Substitutions in a minibinder against an Actinomycetes ubiquitin-like domain-containing protein

An arginine stood out at this site, projecting from a strand beside a short leucine-alanine loop and a patch of valine, isoleucine and proline. It belonged to the target, a ubiquitin-like domain-containing protein from Actinomycetes, which was paired with an 82-residue minibinder. All structures and outcomes here came from computation, and none from experiment.

Target sequence: MSTPTESDTTSKPGHGEDHPFKVTIRSLAGHSDTVTIKPSDTIGEVRDQEVKRFISKGWLTAGEYALTLPRVSKSELDPTATFGDLEVIAGDVLVLINRKPQVDGSYPVDTVDQA

Starting binder: QIDFKFVKKLFPSMSKKNIKKIENILREEYEIYKNVIEKQAFSPLQYFDMMEKALRKQLKDILSDKQFKKLMKYLKKEFLSQ

This is the structural model for those sequences.
């Protein structure tokens, strides 16, 4: 409010302005990292960056992961969506979950690193 | 469904401020599990183990080890009876 870009800066949050904000990315076991993201960043970009970092720290095992945000969706977040599309806000806590396949033969066998 | 009002019953002499902090931490953590458990291949015990690790980090400055173990014993019983 006190720092408007123009007279209608609050008409549509996150659209047209790509101001960075902080969120927390955590594992199910509670390891966490606070990251600065932009509304235009995609879920997949941030997921991949943080999974690599978490694995390098020994916080996660190698595997296929997804990001979740229970406040916004009961499903894993679409990796092609942006943080702005999903209306993620500062202080949100997103959770990395392992996308373990069902091993009963229903999962595509030609997908590597999907486990 | 878990009713987090049990925290006051477990620790009746604890301040209202600390009871509220514990309840909020438990509620937030359970919400994560409620939204994840059906989507993952982990067993309920595996999920509880991860939840316990996360709760230990968040509650270590509020609860003694003895109090934390008491809380986890009660929570595990309630969680697995769901």
């Amino acid at each position: 409010m006190s720092t408007p870009t123009e007279s209608d800066t609050t008409s549509k949050p996150g659209h047209g302005e790509d101001h960075p904000f902080k969120v927390t990315i955590r594992s199910l076991a509670g390891h966490s990292d606070t990251v600065t993201i932009k509304p235009s960043d995609t879920i997949g970009e941030v997921r991949d960056q943080e999974v690599k970092r978490f694995i390098s720290k020994g916080w996660l095992t190698a595997g296929e992961y997804a990001l979740t945000l229970p406040r916004v969706s009961k499903s894993e977040l679409d990796p092609t969506a942006t943080f702005g599309d999903l209306e993620v806000i500062a202080g949100d806590v997103l959770v990395l979950i392992n996308r373990k396949p069902q091993v009963d033969g229903s999962y595509p066998v030609d997908t590597v690193d999907q486990a | 469904q878990i009713d987090f009002k049990f925290v006051k019953k477990l620790f009746p002499s604890m301040s209202k401020k600390n009871i509220k902090k514990i309840e909020n931490i438990l509620r937030e953590e359970y919400e994560i599990y409620k939204n994840v458990i059906e989507k993952q291949a982990f067993s309920p015990l595996q999920y509880f183990d991860m939840m316990e690790k996360a709760l230990r980090k968040q509650l270590k400055d509020i609860l003694s080890d003895k109090q934390f173990k008491k809380l986890m014993k009660y929570l595990k019983k309630e969680f697995l009876s769901q």

In the starting model, binder helix 2 formed a salt bridge from E29 to target R26 and set I32, N35 and V36 against target V95, P70 and I97, respectively. Binder Q40 and F42, in the following loop, met target N98, while helix 3 lay along target L28, A29 and G30. Each mutant was made from the best design so far and compared with it.

For binding to the target, M50Q was predicted to be about neutral. The methionine in helix 3 had rested on target L28, and glutamine touched both L28 and A29. The binder shifted, however, and its K57 lost a hydrogen bond to the target A29 backbone. Gain and loss may have cancelled, and the starting design was retained.

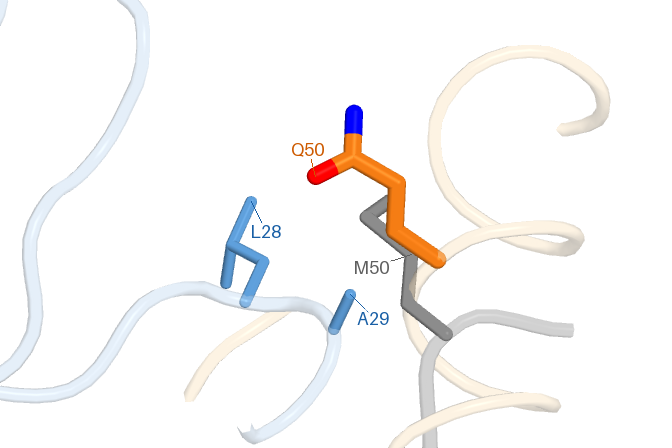
M50Q, with the old side chain in gray, the new one in orange, and target L28 and A29 in blue. Here and below, any dashes link polar atoms that lie close in one sampled model; the text goes by what most predictions agree on, which may be fewer bonds.

Once Q40G was in the sequence, predicted affinity was lower. The loop glutamine had leaned on target I97 and hydrogen-bonded to the backbone of N98. The mutant could not be placed reliably, but removing the side chain and loosening the loop were both plausible costs.

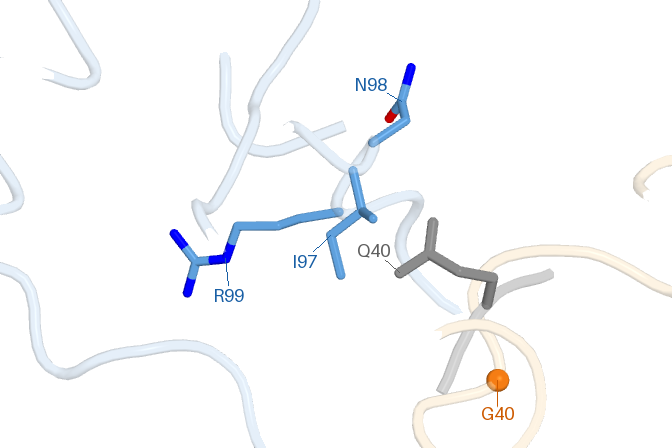
Q40G laid onto the earlier design's pose, near target I97, N98 and R99.

Following K53V, the binder was expected to bind more weakly. The lysine had lain against target A29, and the mutant had no dependable modelled position. Valine is short, branched close to the backbone and less suited to helices, so it may have lost the contact or unsettled helix 3.

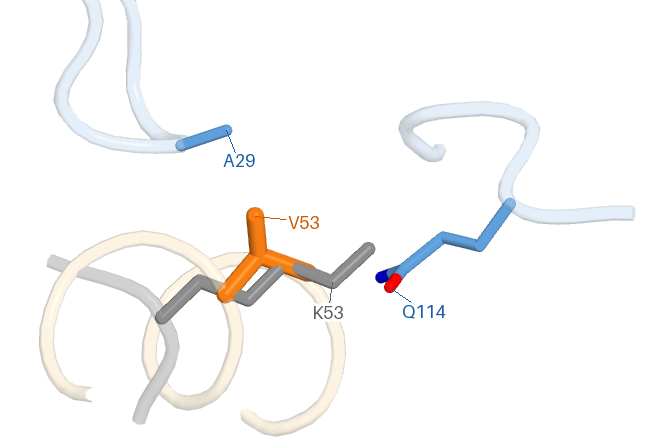
K53V with target A29 and Q114.

Due to E29A, the modelled interaction was severely undermined. Alanine could not replace the glutamate's salt bridge to target R26, and no trustworthy bound arrangement emerged. This suggested that the charge pair helped anchor helix 2.

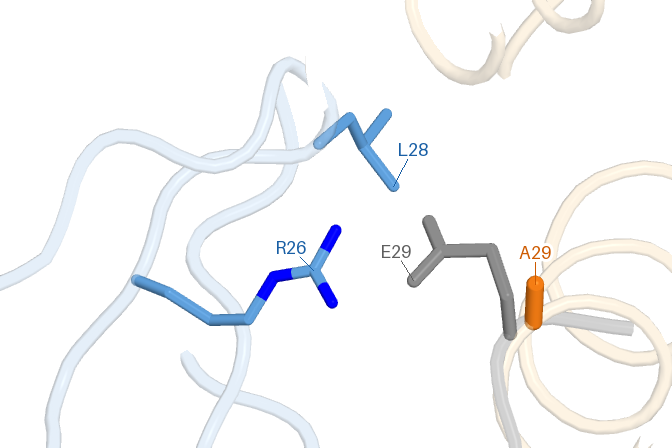
E29A superimposed on the earlier design's pose, beside target R26 and L28.

For binding, E31V/K53Y/K57N was computed to be detrimental. Binder E31 had made no lasting contact, whereas K53 had touched target A29, and K57 had hydrogen-bonded to that residue's backbone while lying against G30. The mutant's placement was uncertain. Losing the lysines was a plausible cause, though the substitutions could not be judged separately.

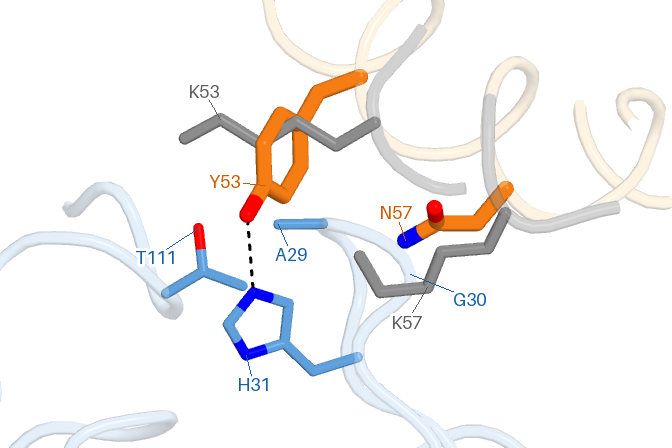
K53Y and K57N near target A29, G30 and H31.

With A54I in the sequence, expected affinity was much lower. The alanine had sat against target A29, close enough for their backbones to share a hydrogen bond. No convincing complex was found with isoleucine, whose bulk probably prevented so close an approach.

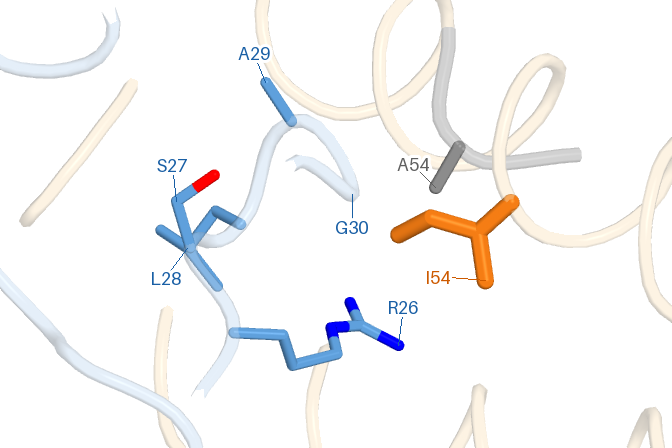
A54I and the target stretch from R26 to G30.

Following K39M, the binder was predicted to bind more strongly. The lysine in helix 2 had contacted target K74 and S75 and hydrogen-bonded to the K74 backbone. Methionine settled instead on target T68 and I97, which likely suited a flexible, nonpolar side chain. As the binder shifted, its E31 reached target P70 and its M50 reached target A29, while its V36 left target I97. K39M was carried forward.

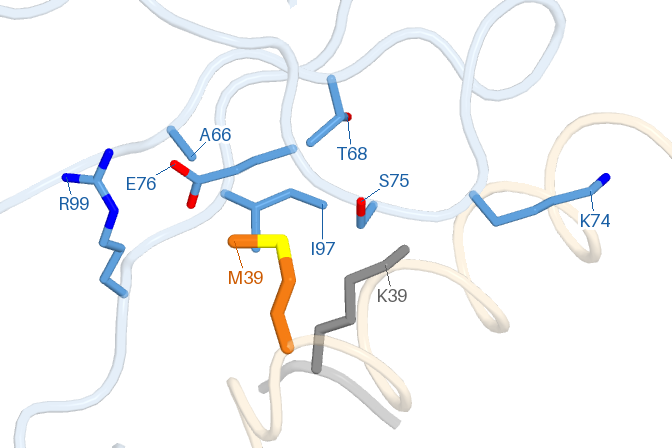
K39M among target T68, K74, S75 and I97.

A54V greatly undermined the computed interaction. Valine still touched target A29, but the hydrogen bond between the backbones was gone. The binder moved, bringing its Y33 onto target L28 and its M39 onto target S75, while its E31, N35 and F42 lost contacts. As with isoleucine, a branched side chain seemed too large here.

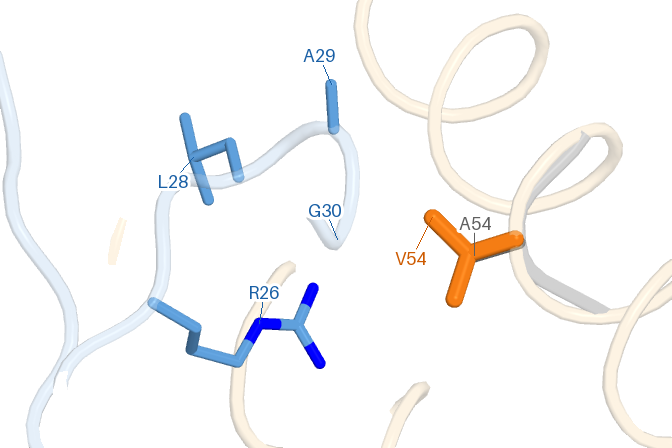
A54V near target L28, A29 and G30, with the old binder laid onto the new pose.

For binding to the target, E29R/V36L/A41E was predicted to be highly detrimental. Binder E29 had paired with target R26, V36 had by now rested on target L28, and A41 had only grazed target I97, N98 and K100. The mutant found no reliable position. Setting arginine opposite arginine was a likely cause, consistent with E29A, but the other substitutions may have contributed.

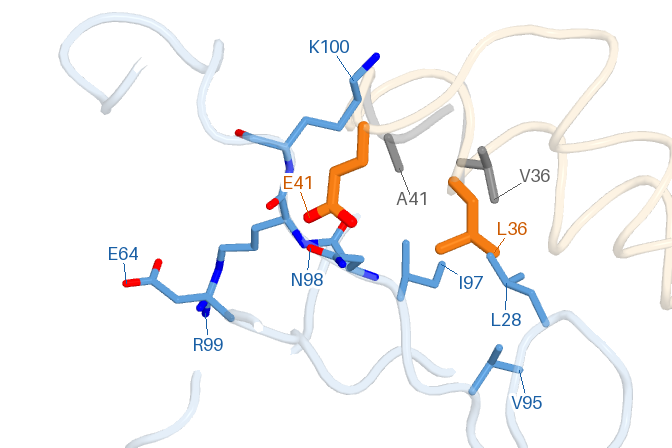
A41E and V36L laid onto the earlier design's pose, with target L28, I97, N98 and K100.

Once I32W/Q40G/A41Q was introduced, computed affinity fell sharply. Binder I32 had sat on target V95, while Q40 and A41 barely reached the target at this stage. The model left the mutant's binding mode unresolved. Tryptophan may have crowded target V95, although Q40G had already been unfavorable alone.

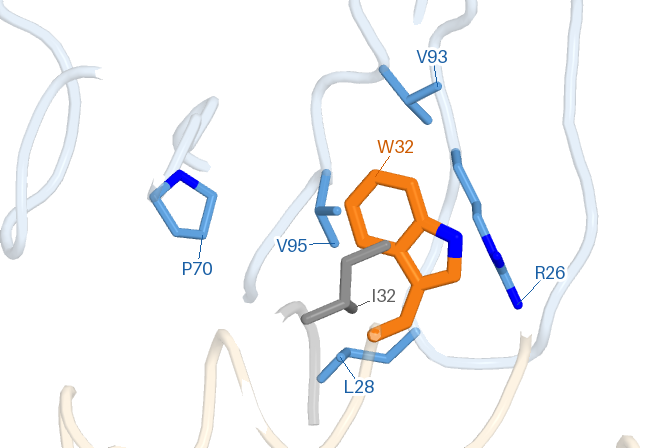
I32W with target R26, L28, P70, V93 and V95.

Following Q40K, the binder was modelled as binding more weakly. Glutamine had only brushed target K100 and Q102, and lysine held no consistent contact. The binder shifted so that its Y33 met target L28 and its V36 met target I97, while its E31, N35 and F42 lost contacts. The sparse contacts at position 40 did not themselves explain the result.

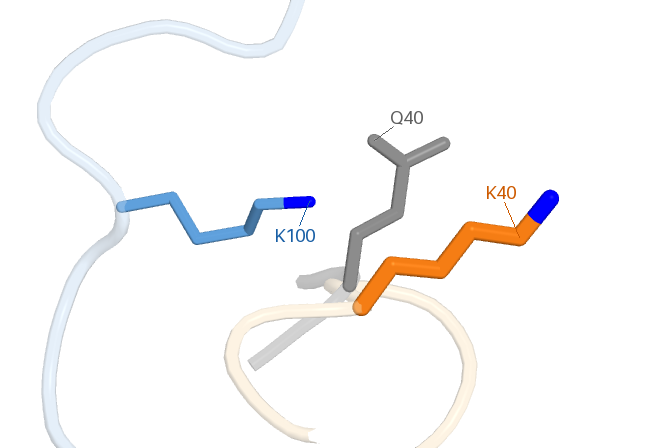
Q40K and target K100.

Due to N35V, the predicted interaction was reinforced. The asparagine in helix 2 had touched target P70 and K74, and valine kept both and added T68. A small nonpolar side chain probably matched the proline ring and threonine methyl group better than an amide did. N35V joined K39M in the best design so far.

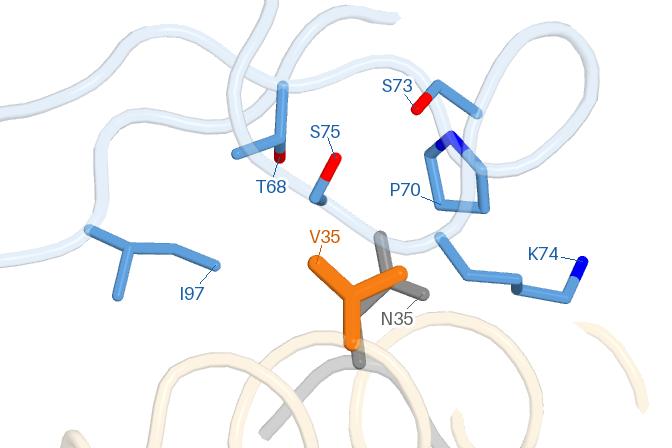
N35V beside target T68, P70 and K74.

For binding, K57Y was expected to be strongly detrimental. The lysine had hydrogen-bonded to the target A29 backbone and lain along G30. Tyrosine made no stable contact, and binder A54 also lost its packing against target A29. A rigid ring apparently could not reach the backbone as the flexible lysine had.

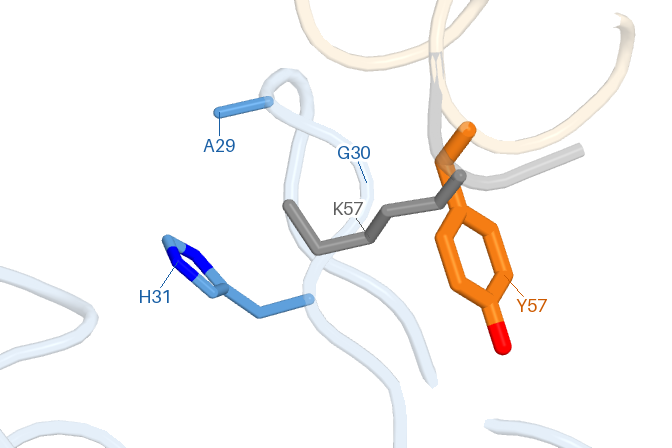
K57Y with target A29, G30 and H31.

Once E31Q was in place, predicted affinity was essentially unchanged. In the best design so far, the glutamate had formed a salt bridge with target K74, whereas glutamine merely skimmed target P70. This charge pair seemed to matter far less than the one at target R26. The substitution was not kept.

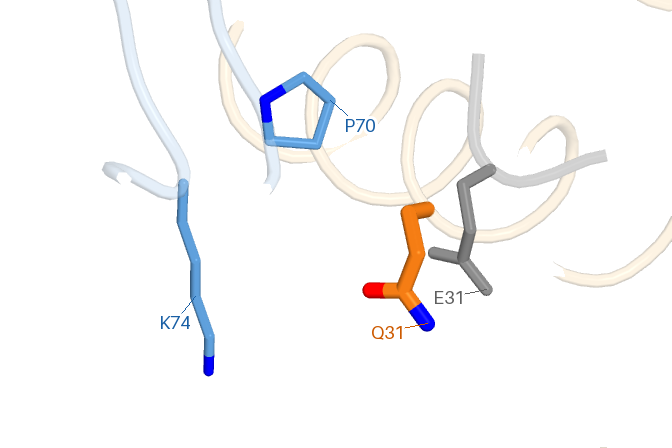
E31Q near target P70 and K74.

Following F42M/A54I/K57D, the binder was computed to bind far more weakly. Methionine scarcely reached target L28, where the phenylalanine had rested. Isoleucine touched target L28 and A29 but lacked alanine's backbone hydrogen bond, and aspartate kept none of the lysine's contacts. Binder E31 and K53 also lost their partners. The result agreed with earlier changes at positions 54 and 57, and left the effect of F42M unknown.

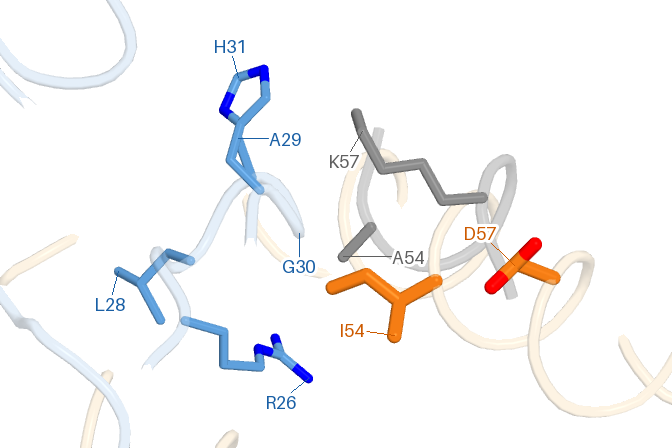
A54I and K57D alongside target L28, A29 and G30.

Through E38H/F42Y/M50Q, the modelled interaction was reinforced. Histidine lay against target K74 and S75, where glutamate had hardly reached K74. Tyrosine kept the phenylalanine's contact with target L28 and extended to I97, N98 and P101. Glutamine stayed on target L28 without methionine's contact to A29, and binder E31 lost its salt bridge. Since M50Q alone had been neutral in the starting design, broader packing at positions 38 and 42 was a plausible explanation, though neither was tested alone. All three were kept.

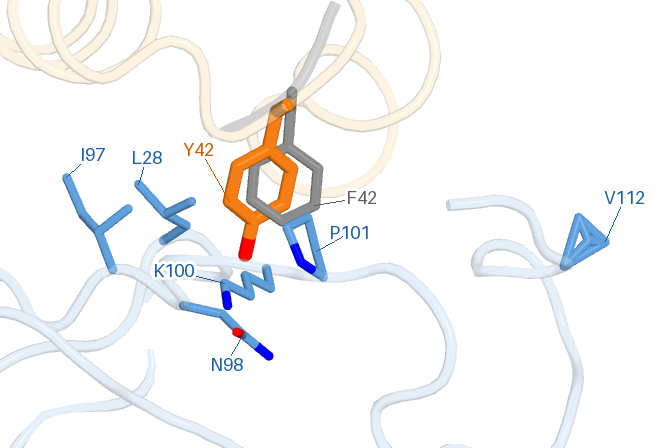
F42Y among target L28, I97, N98 and P101.

The best design overall carried N35V/E38H/K39M/F42Y/M50Q. It was predicted to bind far better than the starting design, and its interface was modelled with confidence.

Final binder: QIDFKFVKKLFPSMSKKNIKKIENILREEYEIYKVVIHMQAYSPLQYFDQMEKALRKQLKDILSDKQFKKLMKYLKKEFLSQ

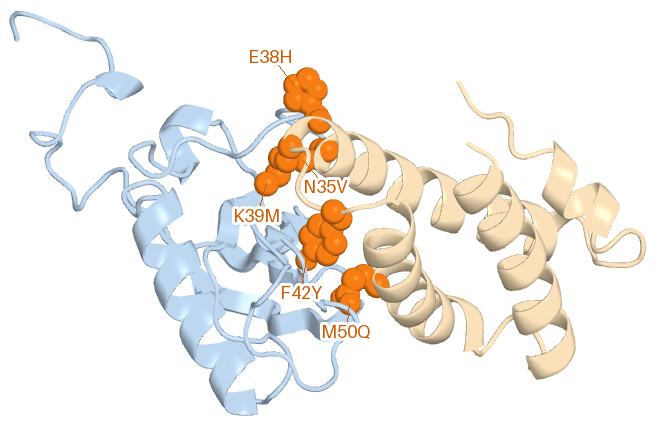
The whole final complex, with the target in pale blue, the binder in pale orange and the side chains that differ from the start as orange spheres.

The predictions favored a binder that held target R26 and the nearby loop closely. That meant glutamate at binder position 29 for the salt bridge, a small alanine at 54 to let the backbones meet, and long, flexible lysines at 53 and 57 against target A29 and G30. Along helix 2 they favored nonpolar packing, with valine at 35 on target T68 and P70 and methionine at 39 finally on target I97 and R99. Binder I32 and V36 covered target V95 and L28, though neither was varied alone. Histidine at 38, tyrosine at 42 and glutamine at 50 were favored as a set, while the charge at 31 appeared dispensable. The predictions argued against removing the acid at 29, replacing the lysines at 53 or 57, putting glycine or lysine at 40, and placing a larger, branched side chain at 54.